# Designing a minibinder against bacterial dCMP deaminase

The surface of bacterial dCMP deaminase covered by this binder is made up of several loops and a helical stretch near the C-terminus. It mixes hydrophobic side chains with charged groups and exposed backbone. The binder is a helical miniprotein of 66 residues that faces the site mainly with its first and fourth helices.

Target sequence: MNDRALLARAVELAGRCPPSETAFSVGALVVDAAGEVLAEGWSRRRDPHDHAEESALADLGAGWRAPPATTVYSSLEPCSARASRPRSCSDLILAADVDRVVFAWREPSLFVDGEGAELLRAHGVEVVELPELAEAARAPNAHLLH

Starting binder sequence: SEEEEKEVAAQLFRLFTRAAYAGEPVSEQAKKMDLSEEALKALKSFNLLNQKEGYKQMMEKYGDLL

Here is the predicted structure of the unmutated complex.
Amino acid sequence: MNDRALLARAVELAGRCPPSETAFSVGALVVDAAGEVLAEGWSRRRDPHDHAEESALADLGAGWRAPPATTVYSSLEPCSARASRPRSCSDLILAADVDRVVFAWREPSLFVDGEGAELLRAHGVEVVELPELAEAARAPNAHLLH
Amino acid sequence: SEEEEKEVAAQLFRLFTRAAYAGEPVSEQAKKMDLSEEALKALKSFNLLNQKEGYKQMMEKYGDLL
Repeated sequence: MNDRALLARAVELAGRCPPSETAFSVGALVVDAAGEVLAEGWSRRRDPHDHAEESALADLGAGWRAPPATTVYSSLEPCSARASRPRSCSDLILAADVDRVVFAWREPSLFVDGEGAELLRAHGVEVVELPELAEAARAPNAHLLH
Repeated sequence: SEEEEKEVAAQLFRLFTRAAYAGEPVSEQAKKMDLSEEALKALKSFNLLNQKEGYKQMMEKYGDLL
């Protein structure tokens, strides 16, 4: 399975998010070097403040460390800061030693910079954006955008 | 009340998000939305000329309610 197919699966997981008027709906996968899906996550899965990446990593357990070439797929660029939690999704990805992140779109720049991708790259994470999936990733969020 | 503040927070989040996505000033987007008196009052306290700073101010005040 390639990055496009796996990111499309993460985008589909965003459909599981409880509706929200105050937060984006995001889906995520954690995938090993062999293409095996280790965890799935989505926004507001267990807690109104859960982010998709956080909920996926939580299934792997506290202190889990990614094997080499592990990739996180997220429909939206992982955040670099968040008001409701002390650690951003980018912080959690770095703490787990994840090697790659692939995402479909970024939040608009006026209220959130693309700092998640920049922070991850500064710490040696390969970051890939696949904008061909951006429209599908935005669809569950249309009520927040228009 | 907390419920009233949550509603203000939701209105302001949508305002900033829609403005950013449209590439418009927040003040222009605000004219297109039916914001409550409380949301309009809160909005006046934020920096709308530097919209990143205005967003940070909004998140500092209301982020725990979002």

All structures and binding changes described here are predictions of a computational model, and none has been observed in an experiment. Each variant is built on and compared with the current lead, the best design so far, which at first is the starting binder.

## Helix 1 and its surroundings

The first variant, T17R, replaces a threonine on binder helix 1 that rests against target Phe24 and Phe111. Predicted affinity falls. The model finds no reliable placement for the binder, plausibly because a long, charged side chain fits poorly against these aromatic rings.

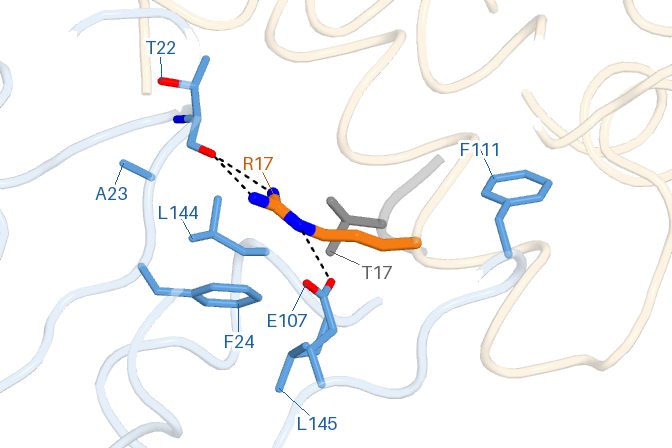
T17R, with the old side chain in gray, the new one in orange and target residues, including Phe24 and Phe111, in blue. These views use one predicted model apiece and draw its polar contacts as dashes; the text goes by what most predictions agree on, which may be fewer bonds.

On helix 4, Q51F replaces a glutamine that only grazes target Leu110. Predicted binding is reduced, and the binding mode becomes uncertain. A hydrophobic neighbor is apparently not enough to make a ring useful here, though the contacts do not show why.

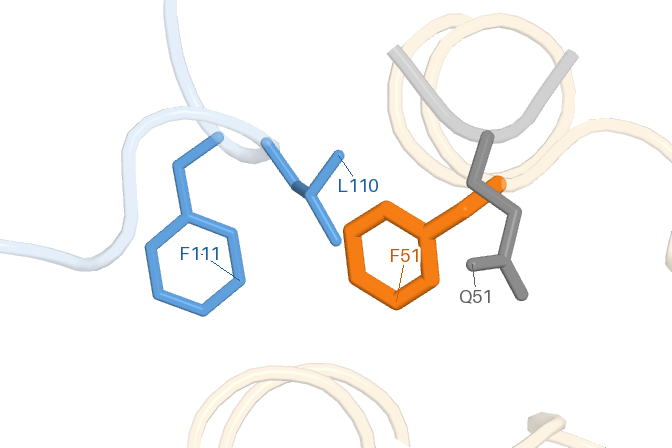
Q51F beside target Leu110 and Phe111.

Binder Ala20 nestles against target Pro108, Leu110 and Phe111, and A20F exchanges its methyl group for a benzyl group. Predicted affinity falls, with no dependable complex to inspect. The likely reason is that helix 1 runs too close to this target loop to accommodate a ring easily.

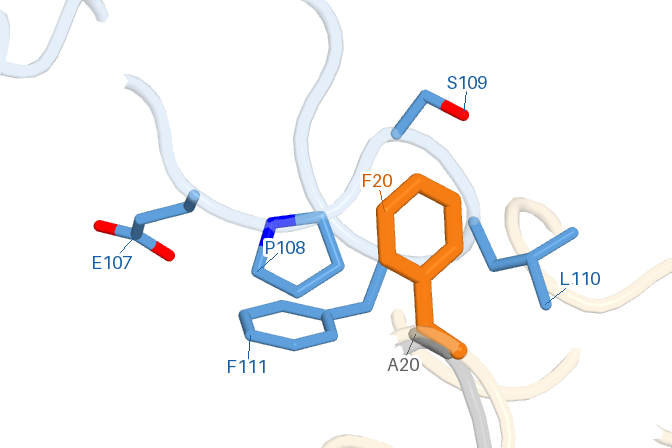
A20F laid onto the earlier design's pose, near target Pro108, Leu110 and Phe111.

E24Q removes the charge from a binder loop residue that has no lasting contact with the target. Predicted binding is essentially unchanged, and the replacement is not kept. The glutamine also stays clear of the target, which probably explains the indifference.

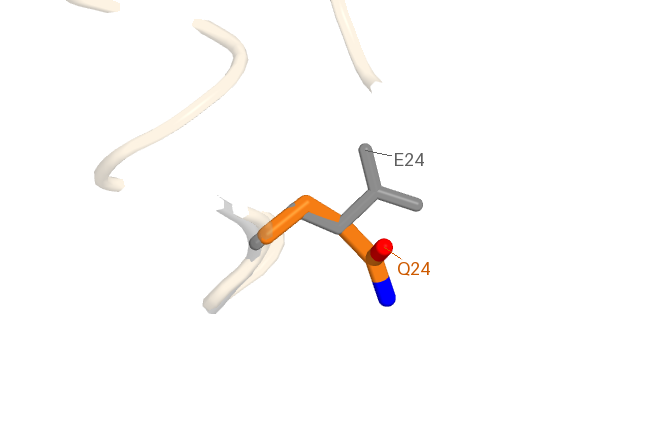
E24Q, with no target residue near enough to draw.

Binder Arg14 forms a salt bridge with target Glu21, and R14N puts a short, neutral amide in its place. Predicted binding is reduced. The model cannot settle on a complex, but since asparagine cannot form a salt bridge, the lost charge pair is a reasonable suspect.

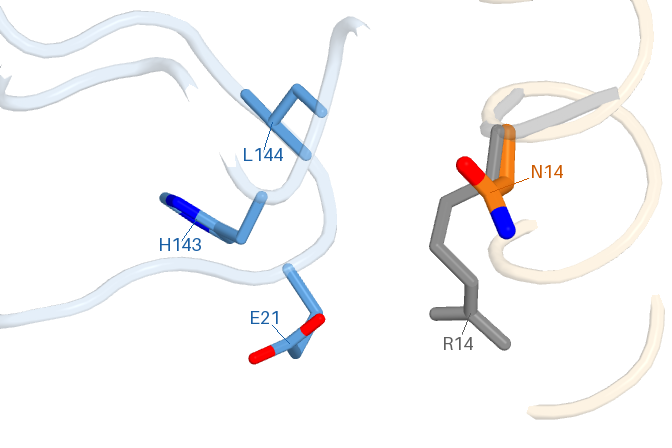
R14N overlaid on the earlier design's pose, with target Glu21, His143 and Leu144.

R14K offers target Glu21 a lysine in place of the same arginine. Predicted affinity rises, and this variant becomes the current lead. Binder Lys14 keeps the salt bridge and also lies against target Leu144, while binder Leu66 loses a backbone hydrogen bond to target His49. Lysine may suit the spot because its amine can reach the acid while its slim hydrocarbon stem covers the leucine.

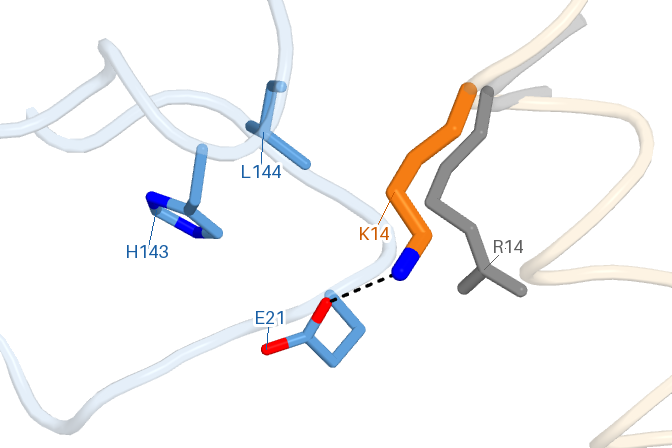
R14K next to target Glu21, His143 and Leu144.

## Between the target's Thr22 loop and its C-terminal stretch

Y21W/Y55F changes two binder tyrosines. Tyr21 sits among target Pro108, Arg138, Leu145 and His146 and hydrogen-bonds to that arginine, while Tyr55 leans on target Phe111. Predicted affinity falls sharply, and no trustworthy binding mode emerges. Tryptophan is bulkier than tyrosine and lacks its hydroxyl, which could matter at position 21, but the effects of the two replacements cannot be separated.

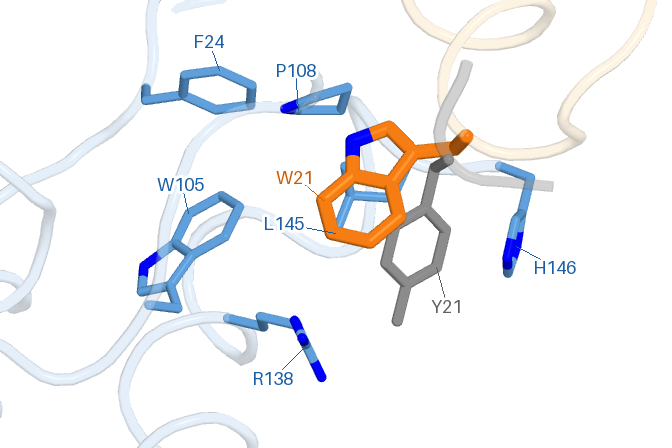
Y21W among target Pro108, Arg138, Leu145 and His146.

A10L/T17Y enlarges binder Ala10, which brushes target Glu21 and Thr22, and binder Thr17, which contacts target Phe24. Predicted binding is greatly reduced. The binder's placement becomes unreliable, perhaps because the added bulk holds helix 1 off the surface. Either replacement could be responsible.

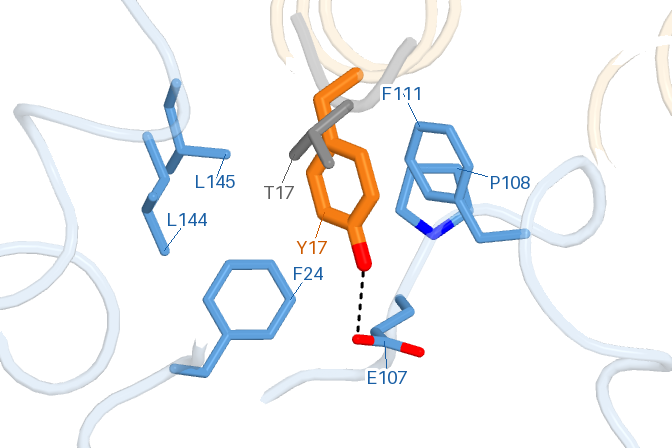
T17Y near target Phe24, Pro108 and Phe111.

A9M lengthens a helix 1 alanine that makes no consistent contact with the target. Predicted affinity rises strongly, making this variant the current lead. Binder Met9 reaches target Thr22, and the binder shifts on the surface. Its Ala10 now meets target Glu21, its Phe13 meets target Phe24, and its Phe16 gains a backbone hydrogen bond to target Ser109, while its Tyr55 leaves target Phe111. The gain probably reflects this reseating as well as the flexible methionine's own contact.

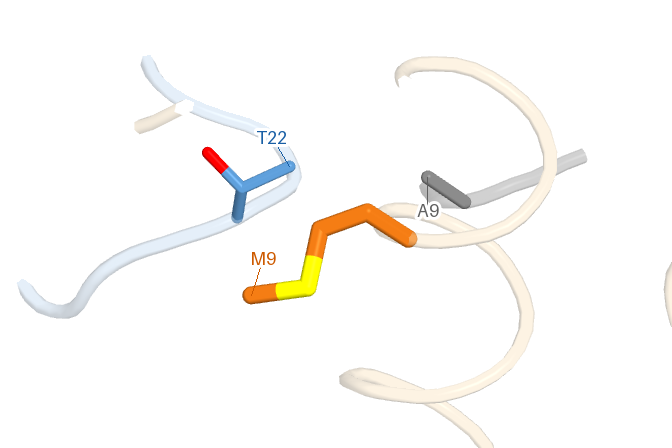
A9M beside target Thr22.

In the current lead, binder Lys52 lies along target Leu110, hydrogen-bonds to the backbone of target Asp113 and forms a salt bridge with target Glu115. With K52F, predicted binding is reduced. The phenylalanine finds no stable partner, and the binder moves. Its Phe16 gains contact with target Leu110 and Phe111, and its Ala20 with Leu110. However, its Met9 leaves target Thr22, and the hydrogen bonds of binder Phe16 to target Ser109 and binder Tyr55 to target Glu107 disappear. The lysine's polar links seem to help hold the whole binder in position.

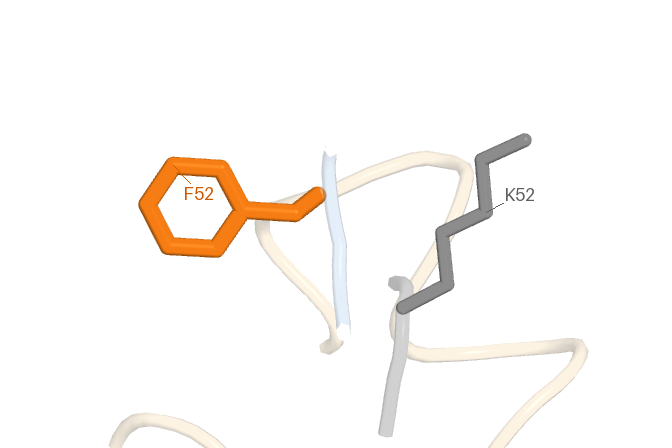
K52F with the old binder laid onto the new pose and no target residue close enough to draw.

Y21F removes only the hydroxyl of binder Tyr21, the residue that hydrogen-bonds to target Arg138 and also touches target Pro108, Leu145 and His146. Predicted affinity falls steeply. The ring stays against Arg138, Leu145 and His146, but loses Pro108 and the hydrogen bond. The binder shifts, bringing its Ala20, Val26 and Gln51 onto target Phe111, while its Phe16 and Ala20 lose their links to target Ser109 and its Lys52 loses the salt bridge to target Glu115. This suggests that the hydroxyl anchors an arrangement on which distant contacts depend.

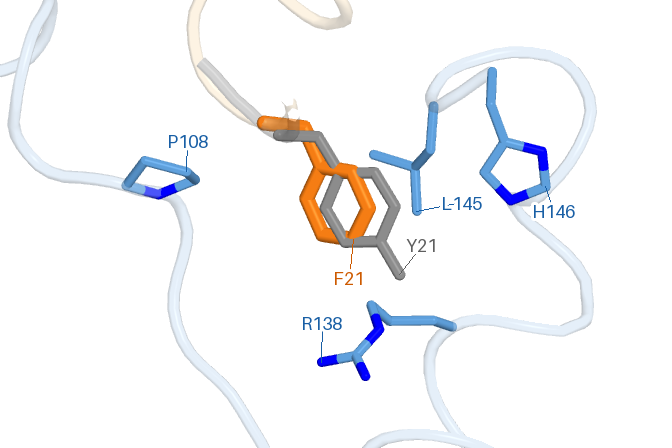
Y21F with target Pro108, Arg138, Leu145 and His146.

## The center and the rim of the interface

T17N/L66Q introduces amides at binder Thr17, which touches target Phe24, and at the binder's terminal Leu66, which rests on target Thr22 and again has a backbone hydrogen bond to target His49. Predicted binding is improved, and both replacements pass into the current lead. Binder Asn17 stays against Phe24 and adds a hydrogen bond to target Ser109, whereas Gln66 only skims target Pro48 and His49. The new bond from a compact polar residue is a plausible cause, but neither replacement is tested alone.

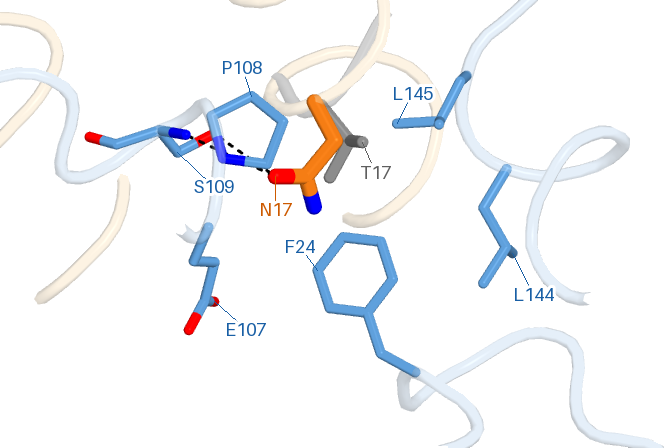
T17N near target Phe24, Pro108 and Ser109.

Q29M/E38K alters residues on binder helices 2 and 3, neither in steady contact with the target. Predicted affinity stays about level, so the current lead is retained. The new side chains do not engage the target either, which is presumably why even a charge reversal matters little.

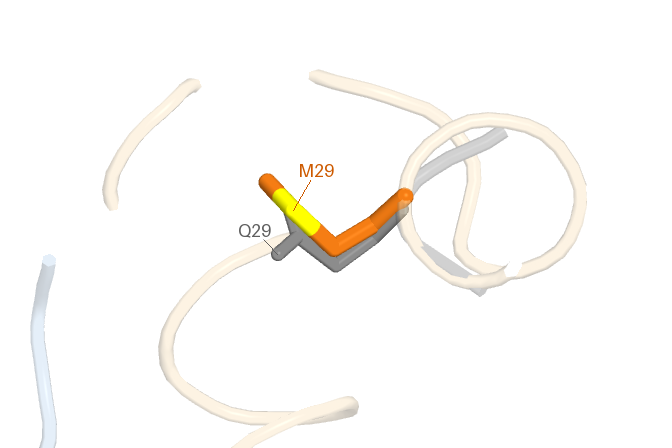
Q29M, with no target residue within drawing range.

Binder Phe13 fits against target Thr22, Ala23, Phe24 and Leu144, and F13Y adds a hydroxyl to its ring. Predicted binding is severely reduced, and the model no longer places the binder with confidence. This largely nonpolar patch may have neither room nor a hydrogen-bond partner for the hydroxyl.

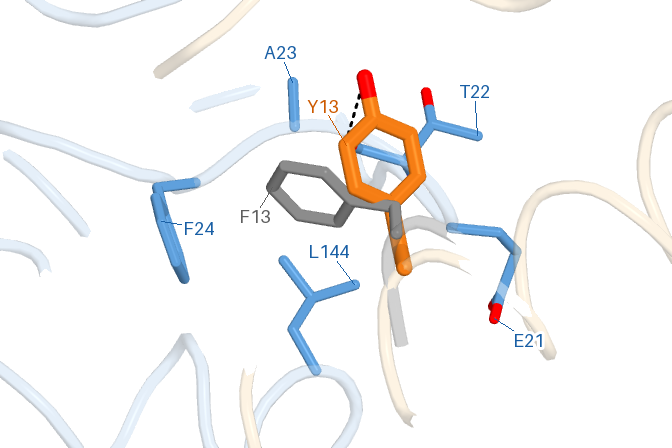
F13Y among target Thr22, Ala23, Phe24 and Leu144.

M9A/K14R restores two starting residues, replacing the methionine on target Thr22 and the lysine that pairs with target Glu21 and touches target Leu144. The result is a large fall in predicted affinity. Binder Ala9 hardly reaches Thr22, although Arg14 keeps the lysine's contacts and binder Arg18 gains a hydrogen bond to the backbone of target His146. The contacts point toward the missing methionine, but both reversals undo earlier gains and both may contribute.

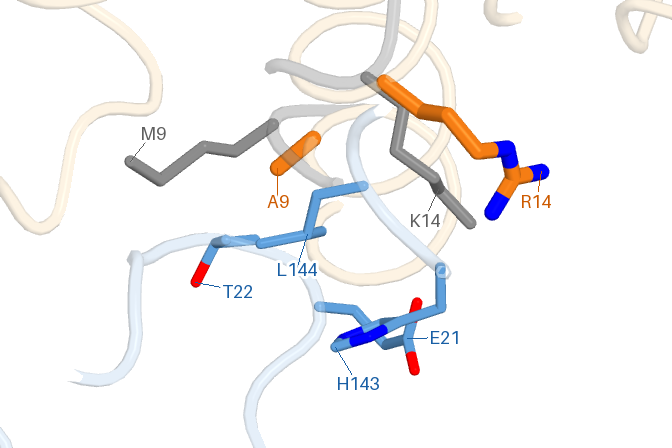
K14R and M9A with target Glu21, Thr22, His143 and Leu144.

F13H puts an imidazole where the binder's phenyl ring meets target Thr22, Ala23, Phe24 and Leu144. Predicted affinity falls a long way, leaving no credible complex. Histidine is smaller and more polar, so aromatic character alone does not seem to satisfy this patch.

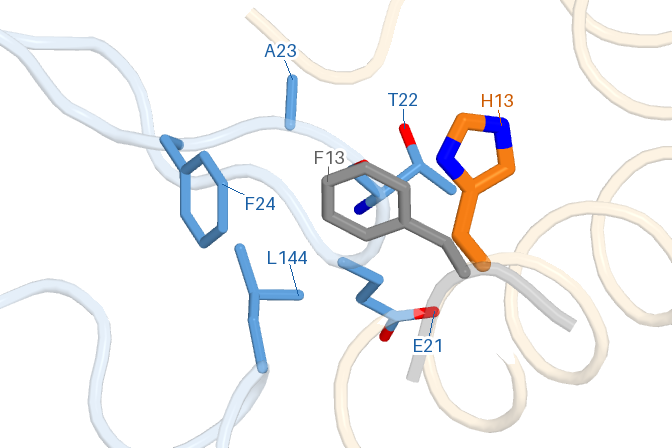
F13H facing target Thr22, Ala23, Phe24 and Leu144.

Binder Ala20 now lies against target Pro108 and Ser109, and A20W gives it the largest aromatic side chain. Predicted binding is reduced. The tryptophan contacts target Pro108 and Phe111, and binder Gln66 gains target Ala23. In exchange, binder Phe16 loses its backbone hydrogen bond to Ser109, and binder Lys52 and Tyr55 lose their packing against target Leu110 and Glu107, respectively. As with phenylalanine, bulk here probably disturbs the close fit against the loop.

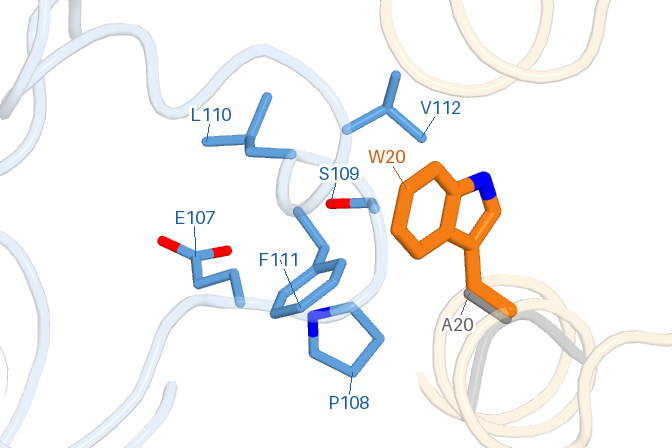
A20W along the target loop from Glu107 to Val112.

D64G removes the side chain of a helix 4 aspartate that hydrogen-bonds to the backbone of target Ser84. Predicted binding is about the same, and the replacement is not carried forward. The glycine has only glancing contact with target His49 and Ala83, so the lost bond at the rim appears to contribute little.

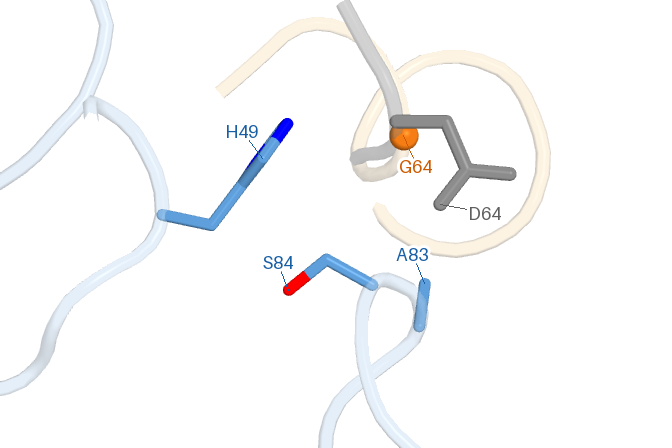
D64G near target His49, Ala83 and Ser84.

F13V/Y21F shrinks binder Phe13, which covers target Thr22, Ala23, Phe24 and Leu144, and takes the hydroxyl from binder Tyr21, the hydrogen-bond partner of target Arg138. Predicted affinity falls heavily, and the binding mode is unresolved. Y21F alone caused a large loss in an earlier lead. Valine may also underfill its patch, but its share is unknown.

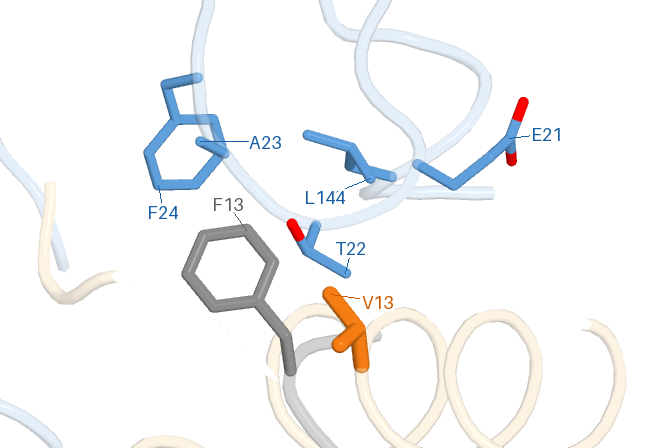
F13V beside target Thr22, Ala23, Phe24 and Leu144.

## The interface as a whole

The best design overall is the lead established by T17N/L66Q, which carries A9M/R14K/T17N/L66Q relative to the start. Its predicted binding is greatly improved over that of the starting binder, and its interface is modelled with confidence.

Final binder sequence: SEEEEKEVMAQLFKLFNRAAYAGEPVSEQAKKMDLSEEALKALKSFNLLNQKEGYKQMMEKYGDLQ

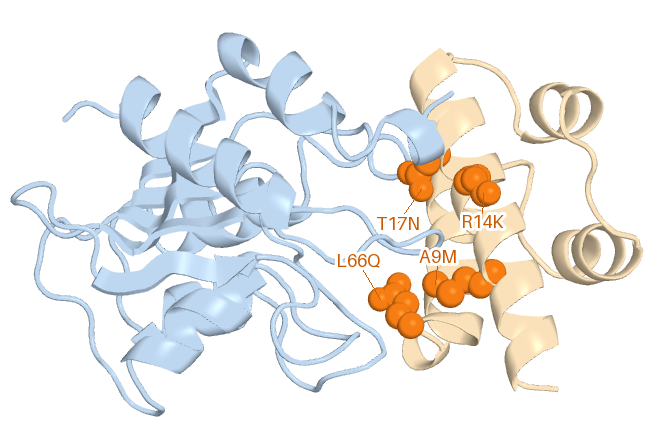
The whole final complex, with the target in pale blue, the binder in pale orange and side chains that differ from the start as orange spheres.

The predictions favor an interface carried mainly by binder helix 1. Position 13 calls for phenylalanine against target Thr22, Ala23, Phe24 and Leu144, and position 21 for tyrosine hydrogen-bonded to target Arg138. The same hydroxyl is thus costly to add at one site and costly to remove at the other. Methionine at position 9 reaches target Thr22, and lysine is the preferred partner for target Glu21 among the residues tried at position 14. Position 17 suits a compact polar residue, such as asparagine bonded to target Ser109, and position 20 does best as alanine.

On helix 4, the predictions favor lysine at position 52, facing target Leu110 and Glu115. Binder Tyr55 and Lys56 support the same region, and binder Arg18 holds the target's C-terminal stretch, although none of these three is varied alone.

The replacements tried away from the interface or at binder position 64 make little predicted difference. The changes to avoid are bulky side chains at binder positions 17 and 20, polar rings at 13, phenylalanine at 51, loss of the positive side chain at 14 or 52, and loss of the hydroxyl at 21.